Shaping a nanobody against a HigA antidote protein

The target is a bacterial addiction module antidote protein of the HigA family, the antitoxin partner in a toxin-antitoxin pair.

Target sequence: MAQLPPITPGELLSEEFLEPMGITPYRLAKEIGVPLTRIGAILKQGRSITADTDLRLCRFFGLSEGYWLRAQALHDLVVQRRQIADQLERIHPHQPATV

Starting nanobody: QVQLVESGGGLVQPGRSLRLSCAASGYTRKMPGTAWYRQAPGKQRELVASIFILGRAIYADSVKGRFTISRDNGKNTVYLQMNSLKPEDTAVYYCNVNFGEYWGQGTQVTVSS

Modelled complex:
């Protein structure tokens, strides 16, 4: 059985924040001062979280800076590792300088 | 100040089970991005399992079907039930929250005859 993908930043925003809190994308965009189209792209089109967006979302939701960037990094690393596992096996870790 | 304390590690024989706990103090939000990682000697730290607020869980292929991550939101505690342990599961196990913002000190799990 295929493994489930990790949560995307858009899914995280929708399922773990907006839906439980009853906050619409329109209200969110207004509250954090960004175009609604940016929120829509994140939620529906998988737009990457920028530092600007991370800071605004973290301020609004009371999260430590980097929360959304770290979530995005986890997602991207897990997905990419599944795709290139064999290639990674062929890369040998650099040993600390022996002298 | 957020502190994470892992417990439940130890030395066990292959085929046995352990249950790890990660208790958070000073942490007042129930946020997604809680996970268990492990690091075996000479290897890179790897994701073992992650759980999100609405119950979606993901697992490393090597532990799927044997390990279960769960959360008790009322106690700010996350668990890792590890069944059918193998020597390859030997590692220091770490929990984290908020996608790696806070980490515990780790608990040693050793699976050996």
């Amino acid at each position: 059985m295929a493994q489930l993908p990790p949560i995307t930043p858009g899914e995280l925003l929708s399922e773990e924040f907006l839906e439980p809190m009853g906050i619409t994308p329109y209200r969110l965009a207004k509250e954090i001062g960004v175009p609604l189209t940016r929120i829509g792209a994140i939620l529906k089109q998988g737009r990457s979280i920028t530092a600007d967006t991370d800071l605004r979302l973290c301020r609004f939701f009371g999260l430590s800076e980097g929360y959304w960037l770290r979530a995005q990094a986890l997602h991207d690393l897990v997905v990419q590792r599944r795709q290139i596992a064999d290639q990674l096996e062929r890369i040998h870790p650099h040993q600390p300088a022996t002298v | 100040q957020v502190q994470l304390v892992e417990s439940g590690g130890g030395l066990v024989q292959p085929g046995r089970s352990l249950r790890l706990s990660c208790a958070a103090s000073g942490y007042t939000r129930k946020m997604p991005g809680t996970a268990w990682y492990r690091q075996a000697p000479g290897k890179q730290r790897e994701l073992v399992a992650s759980i999100f607020i609405l119950g979606r869980a993901i697992y490393a292929d090597s532990v799927k079907g044997r390990f279960t991550i769960s959360r008790d939101n009322g106690k700010n505690t996350v668990y890792l039930q590890m069944n059918s342990l193998k020597p390859e599961d030997t590692a220091v196990y770490y929990c984290n929250v908020n996608f790696g913002e806070y980490w515990g000190q780790g608990t040693q799990v050793t699976v050996s005859s």

The site on the target combines an N-terminal loop (M1 to I7), an acidic helical stretch (E11 to P20), and a largely helical surface from L63 to R82. Numbering is sequential along each chain rather than by an antibody scheme. All structures and binding outcomes here are computed estimates, plausible but unmeasured. Substituted residues always belong to the binder, and the partners they touch belong to the target.

Problem. Round 1 changes I to G at position 53 in CDR2, where isoleucine rests against E16 and hydrogen bonds to it through the backbone. Is the variant predicted to be a poorer binder than the starting design?

Solution. No, it is predicted to bind better, and G53 is carried forward. The backbone bond survives, although the side-chain contact goes and binder P32 leaves Y67. Glycine may let the loop settle more comfortably.

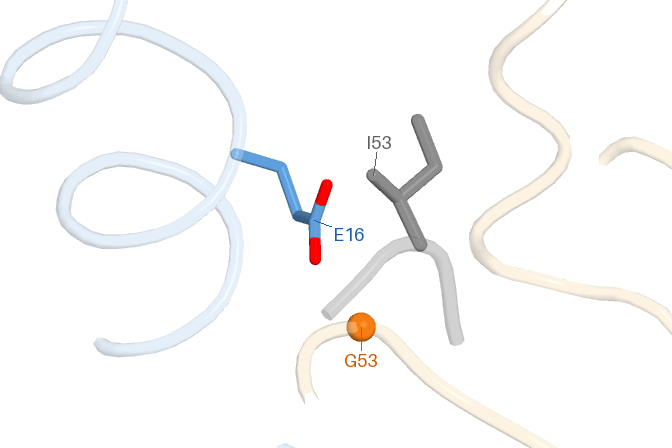
I to G at position 53 beside target E16, with the old side chain gray, the new orange and the target blue. Each close-up shows one of several predicted models, with close polar atoms joined by dashes; the discussion ignores those that don't recur across predictions.

Problem. Round 2 changes I to Q at position 58 in CDR2, which lies against P6 and V78. What is the expected binding outcome?

Solution. Probably diminished binding, so I58 stays. Glutamine keeps both contacts and adds hydrogen bonds to R82 and the L4 backbone, but binder framework residues D61 and K64 lose Q3. A polar group may suit this nonpolar patch poorly.

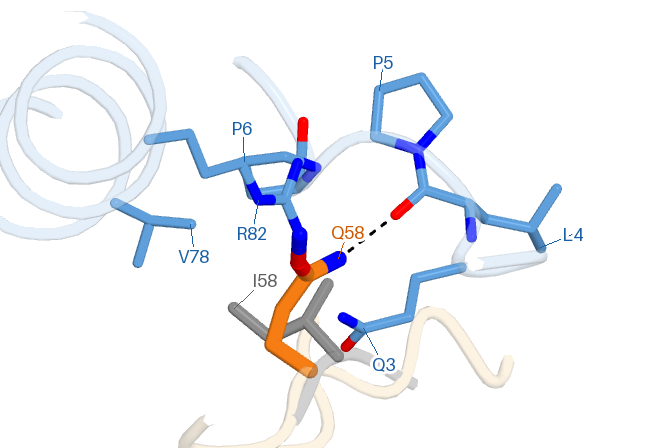
I to Q at position 58, with target L4, P6, V78 and R82.

Problem. Round 3 changes Y to L at position 59 in CDR2 and F to Y at position 99 in CDR3. The Y59 backbone bonds to Q3, while F99 nestles among I7, L12, Y67, R70, A71 and L74. Would this be a gain or a loss for binding?

Solution. A predicted loss, and both are dropped. L59 keeps the backbone bond, but Y99 loses I7 and binder I58 loses V78. The hydroxyl may fit badly in a mostly hydrophobic pocket, though either substitution could be responsible.

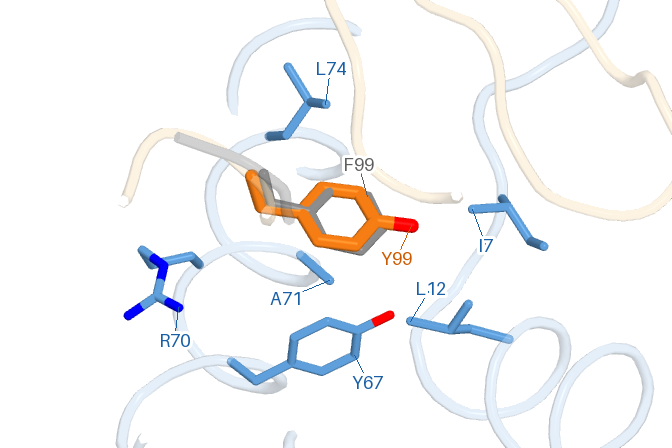
F to Y at position 99, with target I7, L12, Y67 and L74.

Problem. Round 4 changes G to P at position 53, whose backbone bonds to E16, and F to L at position 99 in the pocket. Would this strengthen the binder's grip?

Solution. No, the modelled grip weakens, and neither is kept. The binder shifts, P53 touches F17, and L99 reaches only Y67, A71 and L74. Proline's lack of an amide hydrogen may explain the lost E16 bond, but the two effects cannot be separated.

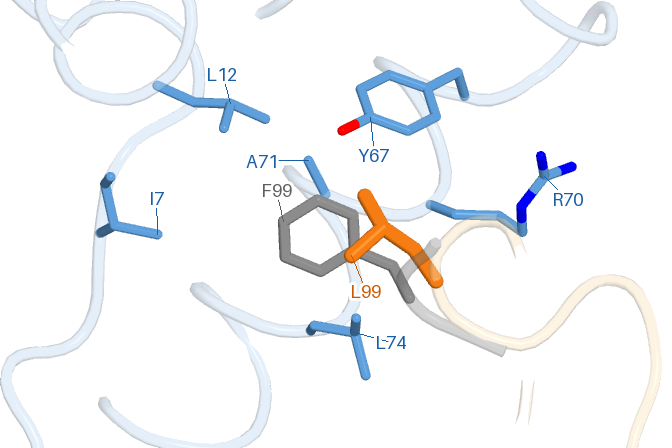
F to L at position 99, with target Y67, A71 and L74.

Problem. Round 5 changes K to E at position 30 in CDR1, where lysine forms a salt bridge with E16. Which word fits the predicted binding: stronger or weaker?

Solution. Neither; it is about equal, and K30 stays. Glutamate puts a like charge near E16 at no evident cost, suggesting that this bridge contributes little.

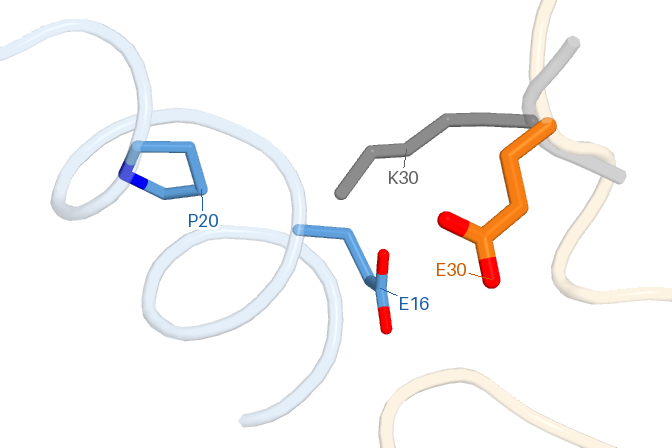
K to E at position 30, with target E16 and P20.

Problem. Round 6 changes I to T at position 58, against P6 and V78. Is this a poorer binder than the best design so far?

Solution. Yes, it is predicted to be far poorer and is discarded. Threonine hardly reaches the target, and hydrogen bonds from binder G53 to E16, R56 to P5 and D61 to Q3 disappear. Isoleucine's bulk may brace this whole stretch.

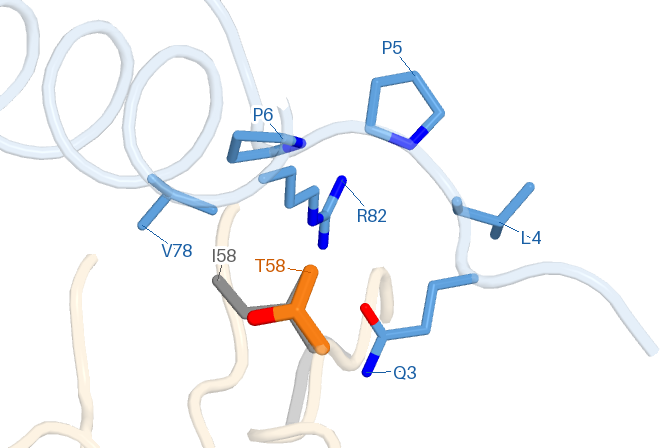
I to T at position 58, with target P6 and V78.

Problem. Round 7 changes N to D at position 98 and E to A at position 101, both in CDR3. N98 touches Y67 and bonds to R70 through its backbone, while E101 hydrogen bonds to S64 and forms a salt bridge with R70. What binding outcome is expected?

Solution. Probably improved binding, and both are carried forward. D98 keeps the asparagine's contacts and takes over the S64 bond, while A101 makes little contact. The negative charge may be better placed at 98, though neither substitution is tested alone.

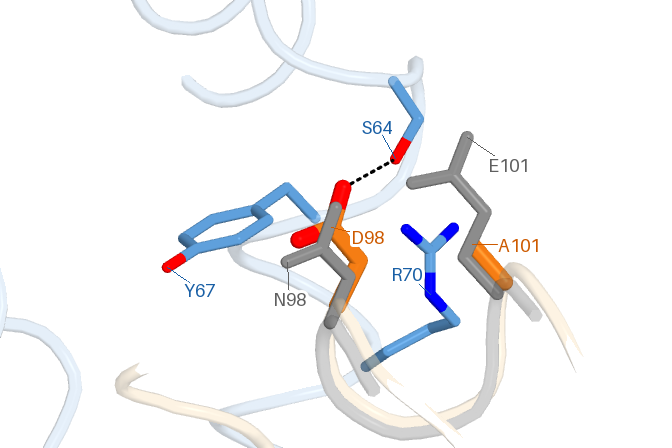
N to D at position 98 and E to A at position 101, with target S64, Y67 and R70.

Problem. Round 8 changes F to V at position 99, whose ring spans the pocket from I7 to L74. Is that a gain or a loss?

Solution. A large predicted loss, so F99 stays. Valine touches Y67, R70 and A71 and makes a backbone bond to R70, but misses I7, L12 and L74. It is probably too short to fill the pocket.

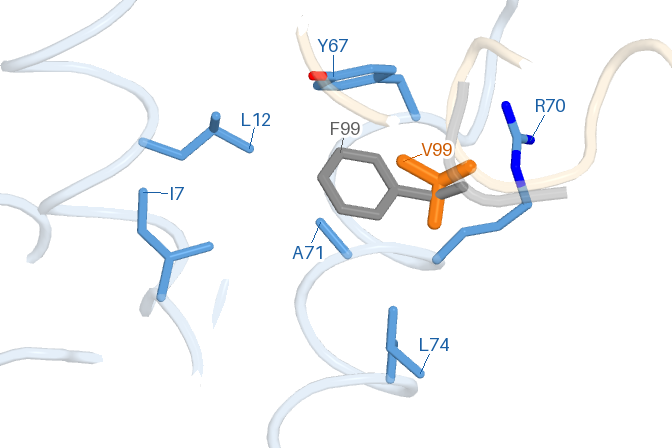
F to V at position 99, with target I7, L12, R70 and L74.

Problem. Round 9 changes F to Y at position 52 in CDR2, which touches P6, I7 and L74, and A to G at position 101, which only grazes S64 and R70. Would the grip tighten?

Solution. No, it is predicted to weaken greatly, and both are dropped. Y52 loses P6, G101 remains peripheral, and binder G53 and D61 lose their hydrogen bonds. An awkward hydroxyl, a floppier CDR3 or both may be responsible.

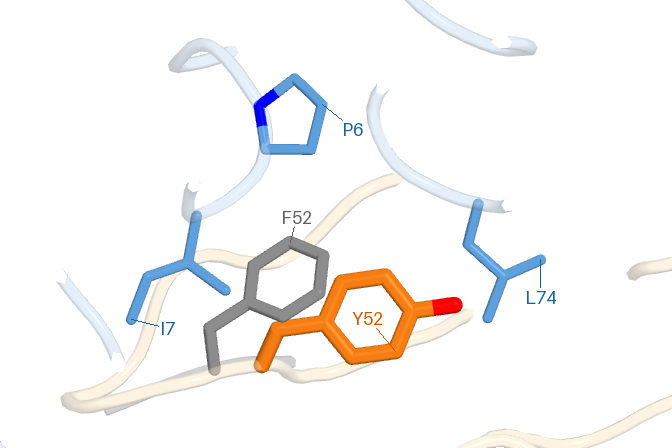
F to Y at position 52, with target P6, I7 and L74.

Problem. Round 10 changes I to L at position 58, against P6 and V78, and F to Y at position 99 in the pocket. Is predicted binding stronger or weaker?

Solution. Much weaker, so neither is kept. L58 loses P6, binder D61 loses Q3, and Y99 again loses I7 while gaining a backbone bond to R70. Both sites may be sensitive to shape, though their shares of the loss are unknown.

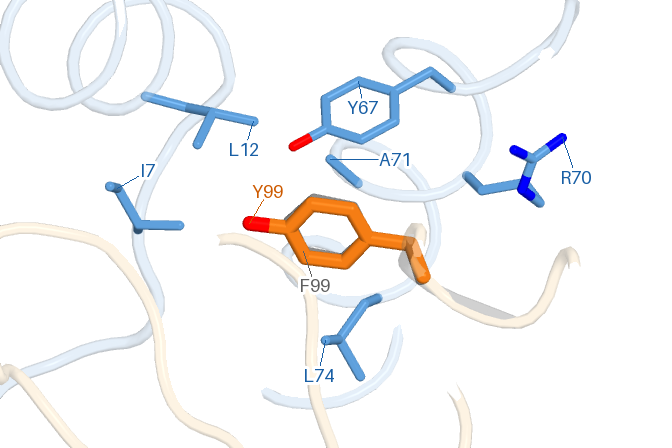
F to Y at position 99, with target I7, Y67 and R70.

Problem. Round 11 changes G to P at position 100 in CDR3, which only brushes R70. Is this variant a poorer binder?

Solution. Yes, far poorer by prediction, and G100 stays. The binder cannot be placed reliably, so contacts offer no explanation. Proline may forbid a backbone shape that CDR3 needs.

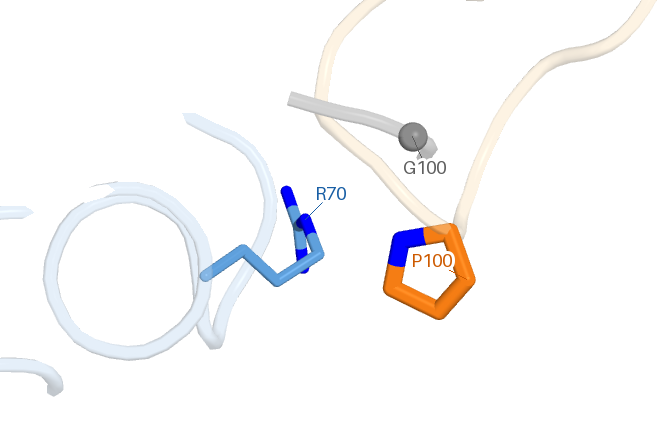
G to P at position 100, overlaid on the earlier design's pose beside target R70.

Problem. Round 12 changes R to D at position 29 in CDR1, which leans on L63, and F to I at position 99 in the pocket. What should we expect for binding?

Solution. Probably much diminished binding, and both are dropped. No dependable arrangement of the complex emerges. Losing the ring may hurt, as with valine, but the charge reversal could also contribute.

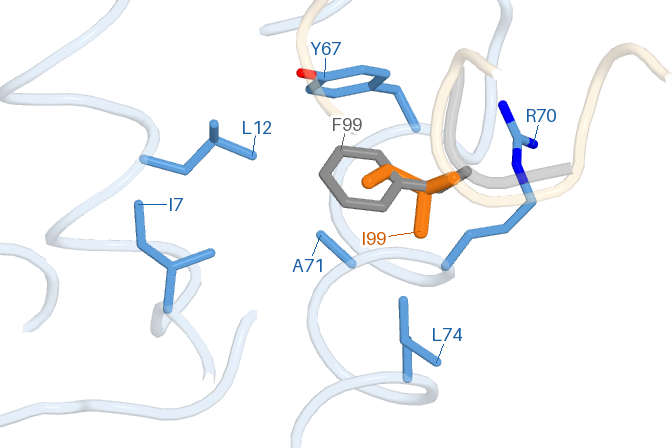
F to I at position 99, with target L12, Y67 and L74.

Problem. Round 13 changes F to I at position 52, against P6, I7 and L74. Would binding gain or lose?

Solution. It is predicted to lose heavily, so F52 stays. Isoleucine keeps P6 and I7 but misses L74, and the bonds from binder G53 to E16 and R56 to P6 vanish. The ring probably bridges the target's loop and helix.

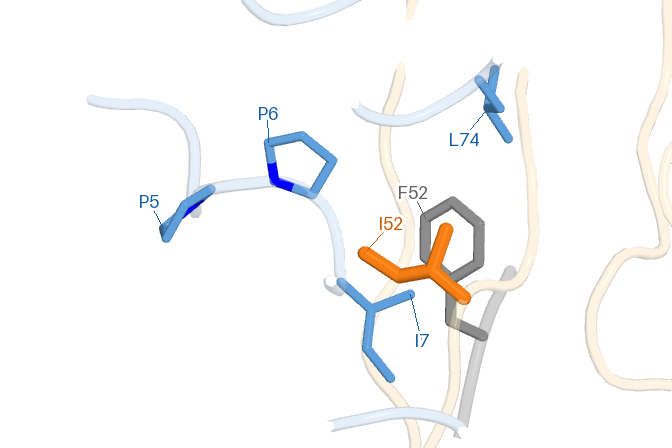
F to I at position 52, with target P6, I7 and L74.

Problem. Round 14 changes S to H at position 50 in CDR2, which scarcely meets L74, and I to L at position 58, against P6 and V78. Would these strengthen the grip?

Solution. No, the computed grip weakens, and neither is kept. H50 settles against L74, but L58 makes little contact. Binder R56 gains L4 and I7 while losing its P6 bond, and D61 loses Q3. Leucine's different branching may be the cause, though histidine could also interfere.

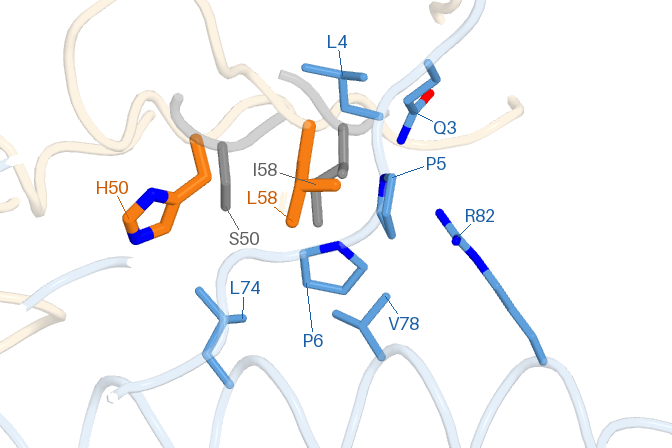
S to H at position 50 and I to L at position 58, with target P6, L74 and V78.

Problem. Round 15 changes G to F at position 53 and Y to D at position 59, whose backbones bond to E16 and Q3 respectively. Which describes the predicted binding: stronger or weaker?

Solution. Far weaker, and both are dropped. F53 keeps its bond and rests on E16, but D59 loses the Q3 bond and binder F52 leaves P6 and L74. The added bulk or the new charge may unseat CDR2.

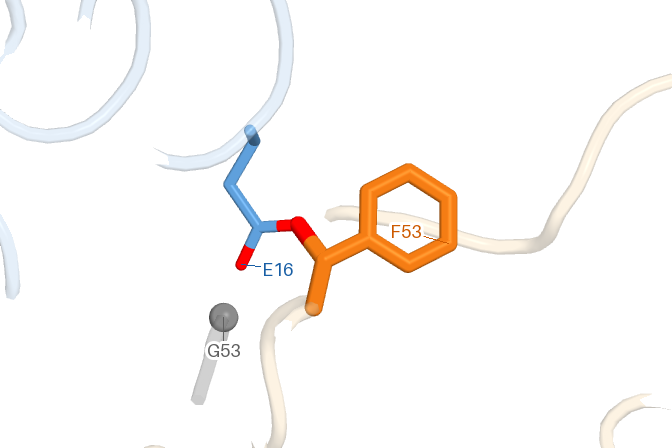
G to F at position 53, with target E16.

Problem. Round 16 changes G to T at position 33 in CDR1, which has no consistent contact, and L to R at position 54 in CDR2, which touches E15 and bonds to E16 through its backbone. Is this a poorer binder than the best design so far?

Solution. No, it is predicted to bind better, and both are kept. R54 lies along E15, bonds to its backbone and forms a salt bridge with E19, while T33 only skims L12 and E16. Arginine plausibly complements the acidic helix, although threonine may contribute indirectly.

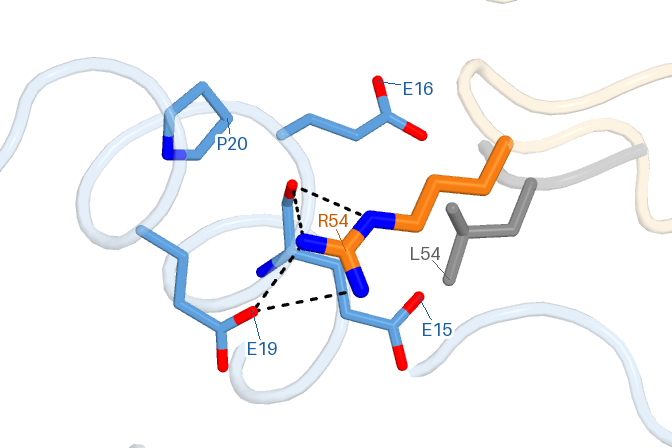
L to R at position 54, with target E15, E16 and E19.

The overall best design carries T33, G53, R54, D98 and A101. It is predicted to bind far better than the start, with a confidently modelled interface.

Final sequence: QVQLVESGGGLVQPGRSLRLSCAASGYTRKMPTTAWYRQAPGKQRELVASIFGRGRAIYADSVKGRFTISRDNGKNTVYLQMNSLKPEDTAVYYCNVDFGAYWGQGTQVTVSS

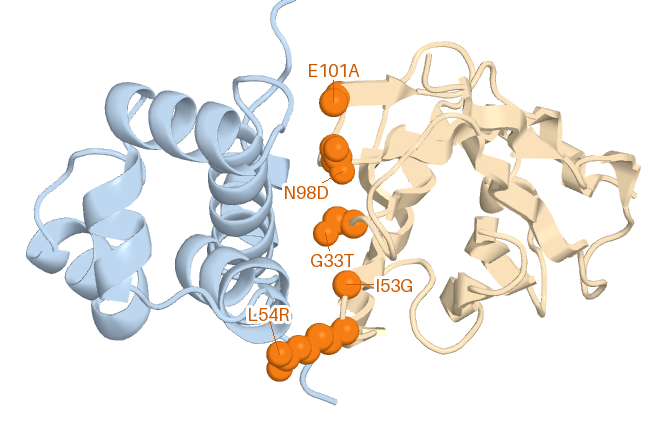
The final complex, with the target pale blue, the binder pale orange and side chains that differ from the start as orange spheres.

For this target, the predictions favor closely fitted hydrophobic side chains on the binder: phenylalanine at 99 in the pocket around Y67 and L74, phenylalanine at 52 across P6, I7 and L74, and isoleucine at 58 against P6 and V78. Around these they favor glycine at 53, arginines at 54 and 56 facing E19 and E11, and aspartate at 98 paired with alanine at 101, while binder Y59, D61 and K64 hold Q3. They disfavor smaller side chains at 52 and 99, polar ones at 58, and proline at 100. Even tyrosine at 52 or 99 and leucine at 58 deserve caution, although each is tested only alongside another substitution.